Mutating a nanobody against aldoketomutase

The target is aldoketomutase: MPLIHTCYRIFEIERSVKFYEALGFEEVRRAPIRDEAINVFMNMPGDEGDGGPRLELTYNVGRDEPYDIGTGYGHIAITASDLDATLGRLAEQGIAPEKAPYRVREGGSRLCFVRDPDGYRIEIIEKVGPA

The starting nanobody, numbered sequentially rather than by an antibody scheme, is: EVQLVESGGGLVQPGGSLTLSCAASGSTSGIHLMAWYRQAPGKKRELVAGIYRDGSTVYMDSVKGRFTISRDNAKNSVYLQMNSLRAEDTAVYYCAAFERIGGQFYVAYWGQGTLVTVSS

Modelled complex:
Amino acid sequence: MPLIHTCYRIFEIERSVKFYEALGFEEVRRAPIRDEAINVFMNMPGDEGDGGPRLELTYNVGRDEPYDIGTGYGHIAITASDLDATLGRLAEQGIAPEKAPYRVREGGSRLCFVRDPDGYRIEIIEKVGPA
Amino acid sequence: EVQLVESGGGLVQPGGSLTLSCAASGSTSGIHLMAWYRQAPGKKRELVAGIYRDGSTVYMDSVKGRFTISRDNAKNSVYLQMNSLRAEDTAVYYCAAFERIGGQFYVAYWGQGTLVTVSS
């Protein structure tokens, strides 16, 4: 049974959608939840399966303060075939990783961490290979 | 408040070299990344190179091996050495400084830009 999605509570829809589009996500749909919230579903090309979209962004109507993510959250990870191109798209939005891309070990993949507009950490691992 | 002042732009022939300088002044203790962007006529502003507080660097593929970013902490200055210049490097070059805002690193300050023209 596949993992379906991770859900992030977000403060503003369009800035988050723009960020995840720079990472290569595409918006699949938006669904209002009565008058209380809007769910925005996003997915990577090629992740279309019976598990549904992998990322759910939830905007709650009426909130006027940013979310506190706490101290225990880690991150999700994605791959990118061209890390420099991905970071270039983020740089057009004025966003940078905390550190330059690095390798954990010699011969390994380059990677870096970025934070989305609400502070959720995303690990981006450069990979060249089959989809 | 941080102010960024670029200098060193000019006209240069293909294959030539230039050094751009960016002097930072004001409350610079919150700056974790300094970068050079460029904007050619009719194009979006794009990242060229960046240097982090720890000295690590990033480069776009189009400039790797030709451009080198460096810094002088004593002068609060960042430099871009541009070698083997090509016509496609013609652009206004902007210095940018990044701060942490809401848990993210965003560009907080821009310089006014310095023009680099690569032409015969």

The structures and binding effects described here may be plausible, but all are computed, not measured.

What happens when Y52L and Y59A are made together in the binder's CDR2?

Prediction: The pair is predicted to be very harmful. In the starting design, binder Tyr52 hydrogen-bonds to the backbone of target Pro97 and rests against Lys99 and Ala100, while binder Tyr59 makes no lasting contact. The mutant cannot be placed reliably on the target. Losing Tyr52 is the likelier cause, though this pair alone cannot show it.

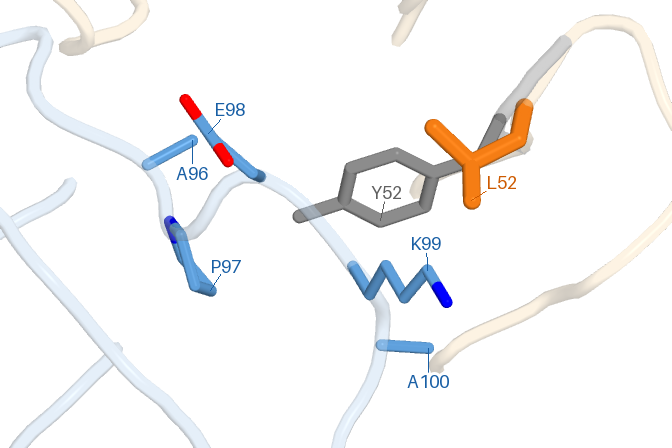
Y52L is overlaid on the earlier pose near target Pro97, Lys99 and Ala100, with the old side chain gray, the new one orange and target residues blue. Throughout, dashed lines are the polar contacts of just the one model drawn; only those that persist from model to model count as bonds in the text.

How does a larger side chain fare in CDR2, with V58W?

Prediction: This mutation is predicted to be harmless, but no help. Binder Val58 touches target Ala100, whereas tryptophan reaches Leu87, Pro97 and Pro101. Elsewhere, binder Gln104 loses its packing against target Asp116. The changes appear to balance, and the start remains the running best.

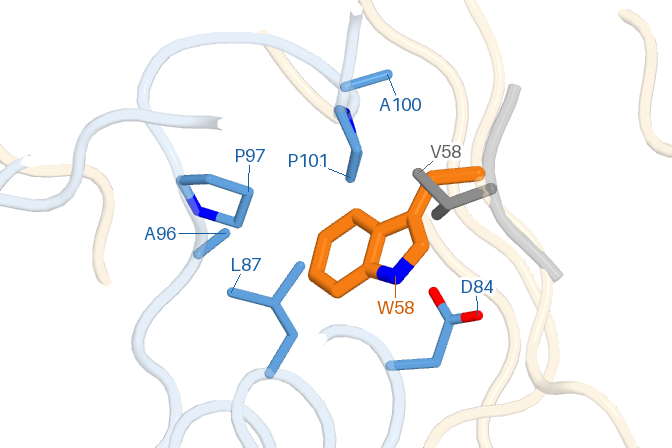
V58W is shown with target Leu87, Pro97, Ala100 and Pro101.

What about S56F, in the same loop?

Prediction: The mutant is a far poorer predicted binder. Binder Ser56 only grazes target Ala100, yet with phenylalanine no convincing complex forms. There may be too little room for a ring, or the loop may need a small polar residue.

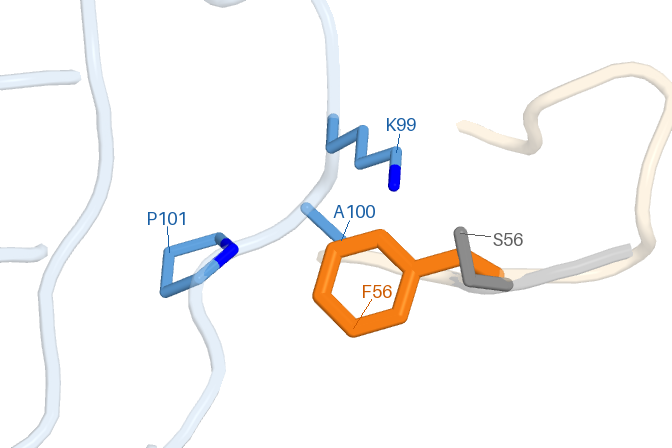
S56F is overlaid on the earlier pose beside target Lys99, Ala100 and Pro101.

What do T57H and Y59W do together in CDR2?

Prediction: The mutant underperforms in silico. Binder His57 skims target Ala100 as threonine did, and binder Trp59 gains contact with target Leu87 and Ala96. However, the salt bridge from binder Lys64 to target Asp84 disappears, as does the packing of binder Gln104 against target Asp116. Those losses may outweigh the added hydrophobic contact.

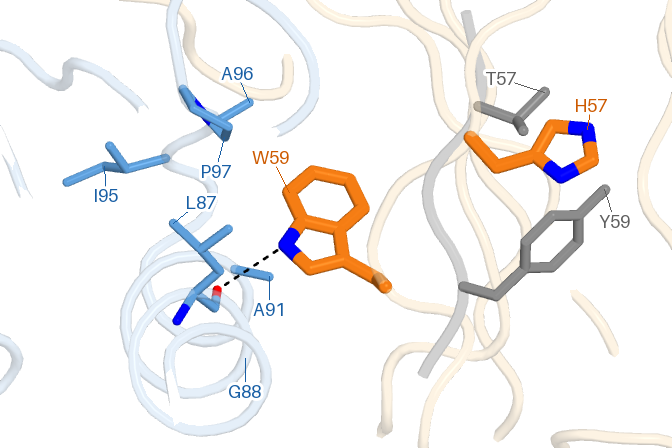
Y59W and T57H appear with target Leu87, Ala91, Ala96 and Pro97.

What if Y52A trims the binder's tyrosine to a methyl group?

Prediction: The change is predicted to be very harmful. No dependable binding pose remains, probably because alanine can neither reach the backbone of target Pro97 nor cover Lys99 and Ala100.

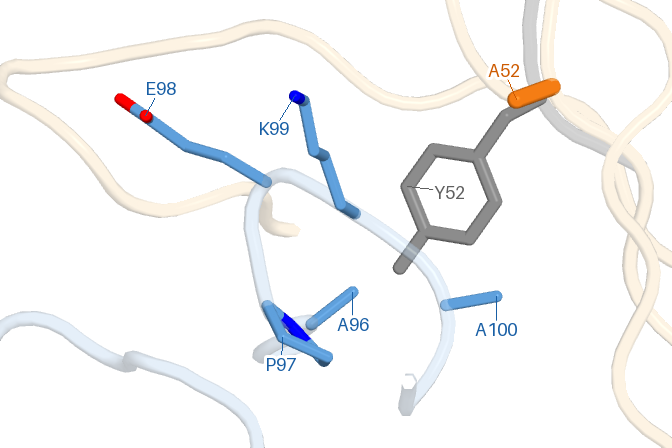
Y52A is superimposed on the earlier pose near target Pro97, Lys99 and Ala100.

How does Y52L behave on its own?

Prediction: It underperforms badly in silico. Leucine is hydrophobic but lacks the flat ring and hydroxyl that meet the target loop, and the mutant finds no clear fit. Y52L is therefore damaging even without Y59A.

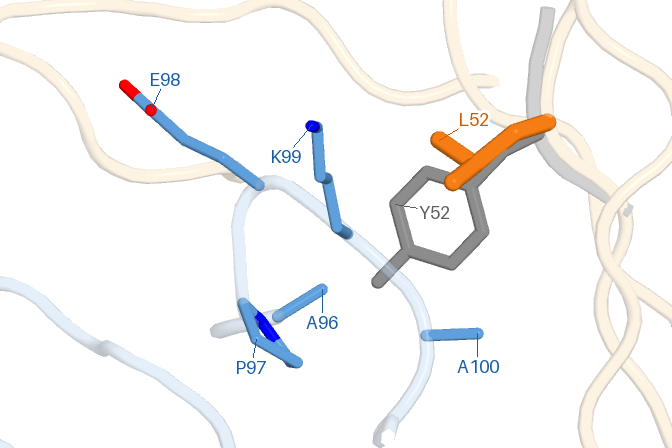
Y52L is laid onto the earlier pose alongside target Ala96 through Ala100.

And Y52V, with its short, branched side chain?

Prediction: This is a much poorer predicted binder. Its position on the target is uncertain, which again suggests that hydrophobicity alone cannot replace tyrosine's reach and hydrogen bond.

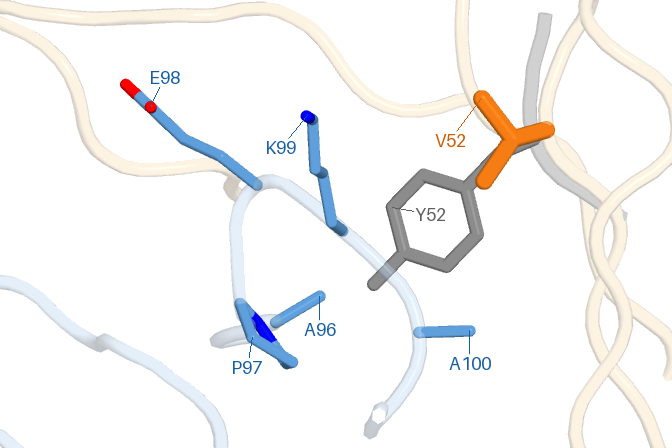
Y52V is overlaid on the earlier pose next to target Pro97, Lys99 and Ala100.

What comes of pairing Y52F with G103D in CDR3?

Prediction: The combination is predicted to be harmful. Binder Phe52 still lies against target Pro97, Lys99 and Ala100 but cannot make tyrosine's hydrogen bond. Binder Asp103 loses the backbone hydrogen bond that glycine made to target Arg115. The nanobody shifts, gaining a salt bridge from its Arg45 to target Glu92 while losing a hydrogen bond and some packing at target Ala91. Either mutation, or both, could be responsible.

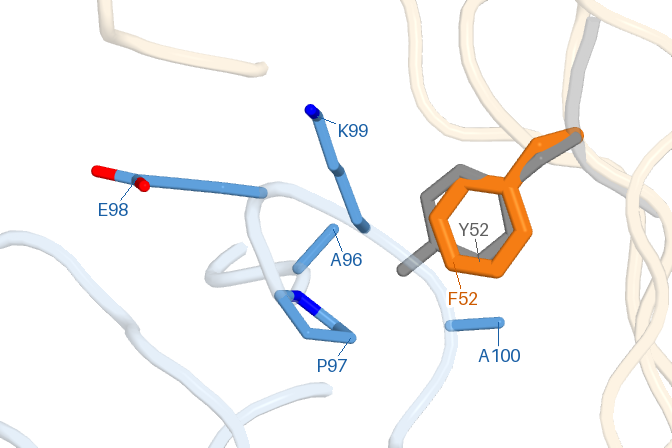
Y52F is shown with target Pro97, Lys99 and Ala100.

What does a negative charge do in CDR3, through Q104D?

Prediction: The mutant underperforms by a wide margin in silico. Binder Gln104 nestles against target Arg115 and Asp116 and hydrogen-bonds to their backbone, whereas the aspartate version has no trustworthy pose. Aspartate is shorter, has no side-chain hydrogen bond donor and may be repelled by target Asp116.

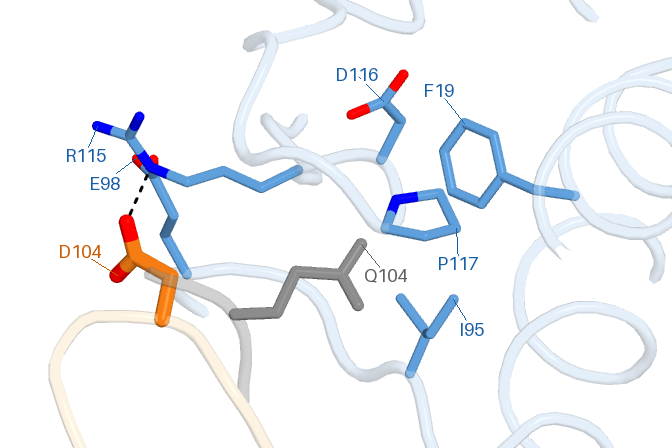
Q104D appears with target Glu98, Arg115, Asp116 and Pro117.

How does a long, positive side chain compare, with Y52K?

Prediction: Lysine is predicted to be very harmful here. It can donate hydrogen bonds, but no well-defined complex emerges. A flexible, charged chain is probably a poor substitute for a ring lying against target Lys99.

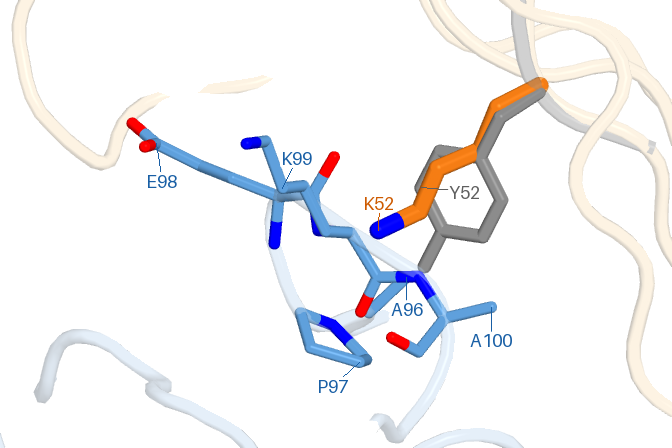
Y52K is superimposed on the earlier pose near target Pro97, Glu98 and Lys99.

What follows from V107S, further along CDR3?

Prediction: The result is a far poorer predicted binder. Binder Val107 sits against target Gly94, and their backbones share a hydrogen bond. Serine could in principle keep that bond, yet the mutant has no reliable placement. Valine's packing and its preference for an extended backbone may both matter.

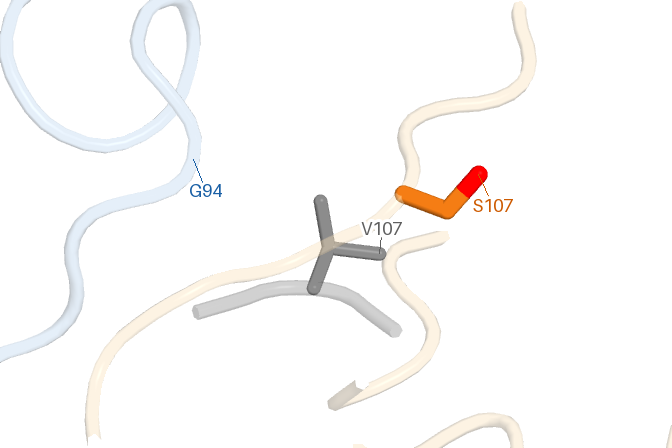
V107S is shown beside target Gly94.

What if R100Q removes a positive charge from CDR3?

Prediction: The mutant outperforms the starting design in silico. Binder Arg100 lies near target Arg115, so neutral glutamine plausibly relieves repulsion, though it makes no stable contact itself. Binder His32 also gains a hydrogen bond to the backbone of target Glu98, and binder Lys44 a salt bridge to target Glu92. This mutant becomes the running best.

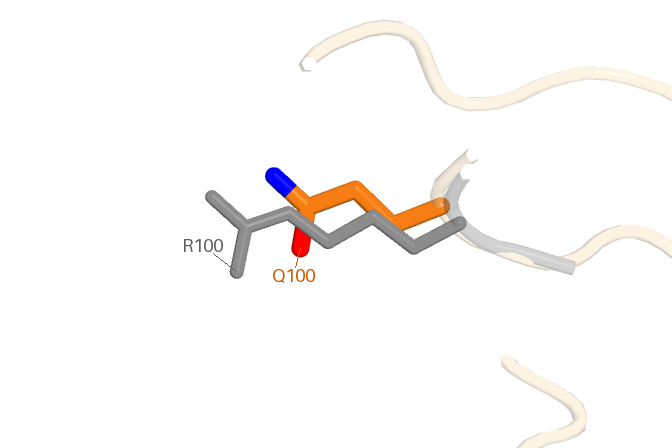
R100Q is shown with no target residue close enough to draw.

On that background, what do V58W and F105P do together?

Prediction: The pair is predicted to be helpful. Binder Trp58 again trades target Ala100 for Leu87, Pro97 and Pro101. In CDR3, Pro105 keeps phenylalanine's backbone hydrogen bond to target Ala96 and its contact with Glu98, and adds Pro97. Binder Leu33 and Gln104 also pick up contacts with target Ala96. V58W made little difference earlier, but the background has changed, so neither mutation can take sole credit. Both are carried forward.

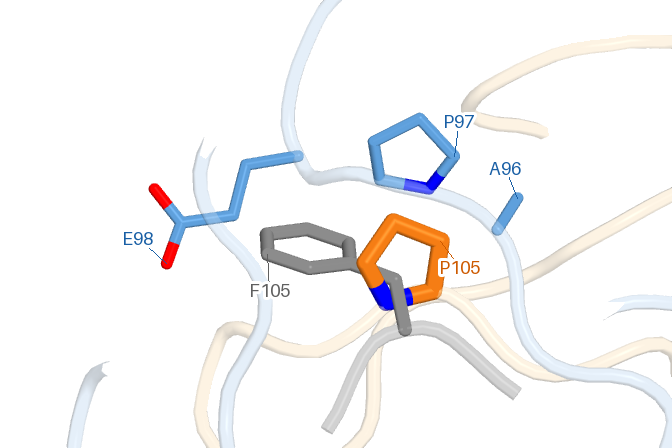
F105P appears with target Ala96, Pro97 and Glu98.

How does a smaller aromatic ring fare, with W58F?

Prediction: It greatly underperforms the running best in silico. Binder Phe58 touches target Ala100 instead of the hydrophobic patch of Leu87, Pro97 and Pro101. Binder Leu33 also loses target Ala96, and binder Phe98 loses target Ile95. Valine missed the same patch yet matched tryptophan earlier, so the patch alone does not explain the drop.

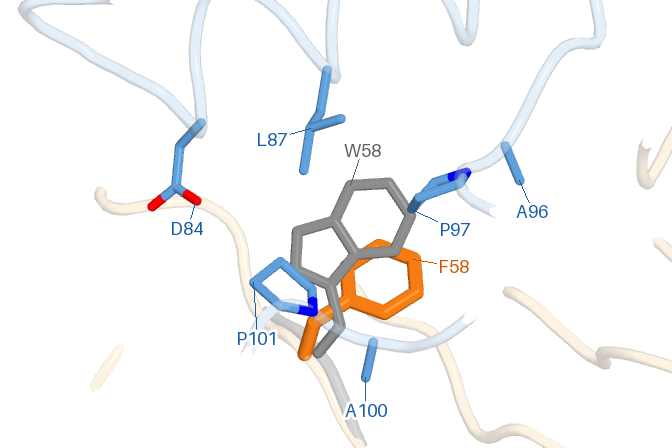
W58F is shown with target Leu87, Pro97, Ala100 and Pro101.

What happens when P105V replaces the proline in CDR3?

Prediction: The mutant is a better predicted binder. Binder Val105 keeps the backbone hydrogen bond with target Ala96 and now leans on that residue instead of Pro97 and Glu98. Binder Gln104 switches its hydrogen bonds from the backbone of target Ala96 and Arg115 to that of Asp116 and Pro117, and meets Gly119. Valine may suit this extended stretch while letting its neighbor settle. It joins the running best.

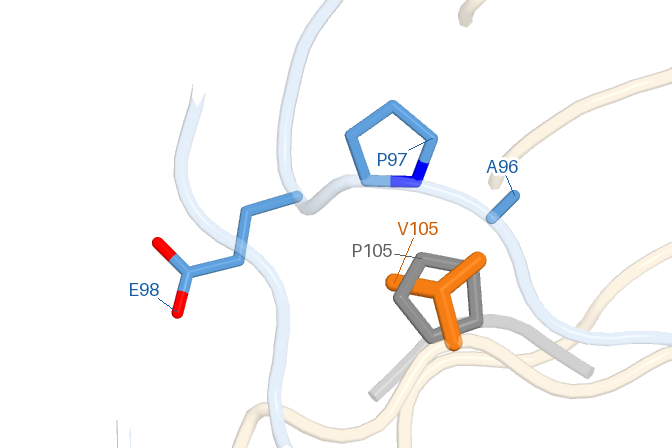
P105V appears beside target Ala96, Pro97 and Glu98.

What is the effect of combining Y52W and V107N?

Prediction: Together they are predicted to be very harmful. Binder Tyr52 now lies along target Pro97 through Ala100, and binder Val107 pairs with target Gly94. Replacing both leaves no credible pose. Tryptophan may be too bulky and asparagine too polar, but their effects cannot be separated.

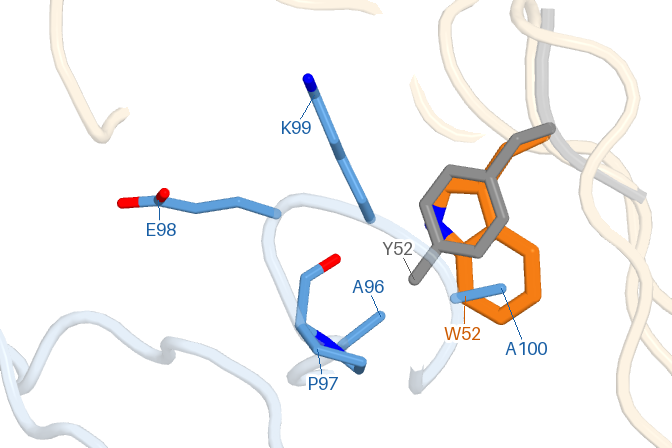
Y52W is overlaid on the earlier pose along target Ala96 through Ala100.

What if F98G and Q104G remove two CDR3 side chains?

Prediction: This makes a much poorer predicted binder. Binder Phe98 covers target Gly94, Ile95 and Ala96, contacts that glycine gives up. Binder Gly104 merely brushes target Arg115, without glutamine's hydrogen bonds. The framework's hold on target Ala91 also loosens. Lost contacts and a floppier loop probably both contribute.

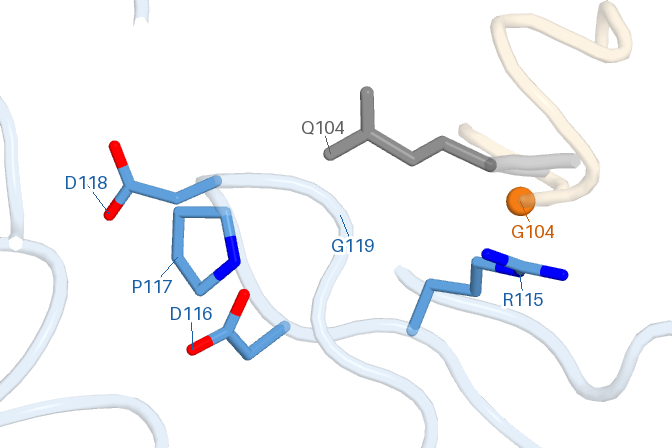
Q104G is shown with target Arg115, Asp116, Pro117 and Gly119.

How does an aromatic side chain do in CDR3, with V107Y?

Prediction: The mutant underperforms severely in silico. Where valine fits against target Gly94, tyrosine yields no convincing complex. Since serine also fares poorly, the position seems to need a side chain that is both compact and hydrophobic.

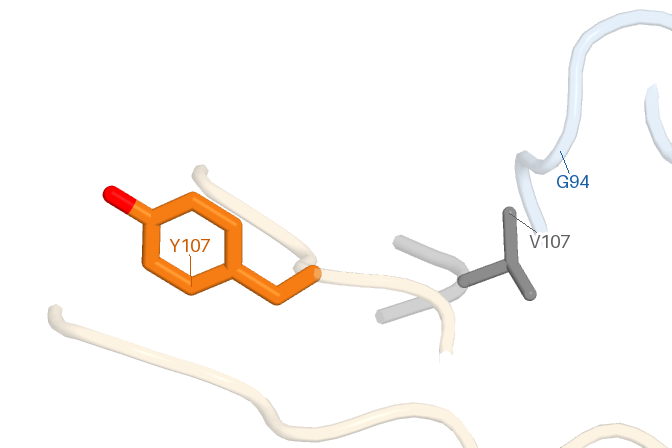
V107Y is laid onto the earlier pose beside target Gly94.

The best design overall, a far better predicted binder than the start, carries V58W, R100Q and F105V: EVQLVESGGGLVQPGGSLTLSCAASGSTSGIHLMAWYRQAPGKKRELVAGIYRDGSTWYMDSVKGRFTISRDNAKNSVYLQMNSLRAEDTAVYYCAAFEQIGGQVYVAYWGQGTLVTVSS

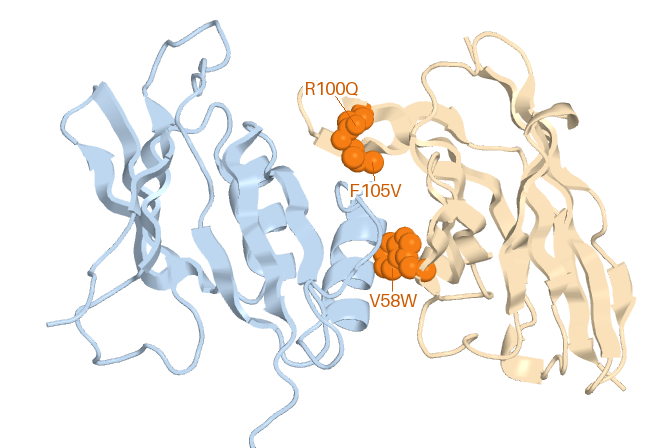
The final complex shows the target in pale blue and the binder in pale orange, with side chains that differ from the start as orange spheres.

The predictions favor a binder that follows the target loop from Gly94 to Pro101 and hydrogen-bonds to its exposed backbone. In CDR2, that means Tyr52, with its ring and hydroxyl, and a small residue such as Ser56. Tryptophan is preferred to phenylalanine at binder position 58, where it reaches target Leu87, Pro97 and Pro101.

In CDR3, they favor compact valines at 105 and 107, pairing with target Ala96 and Gly94, and glutamine at 104 to reach the backbone of target Asp116 and Pro117. Binder Phe98 adds hydrophobic cover, and neutral glutamine is preferred to arginine at binder position 100. The modelled framework contributes too, with Tyr37 and Leu47 against target Ala91 and binder Lys64 bridging to target Asp84.

The predictions argue against non-aromatic replacements for binder Tyr52, bulky rings at 56 or 107, serine at 107, aspartate at 104, and a positive charge near target Arg115.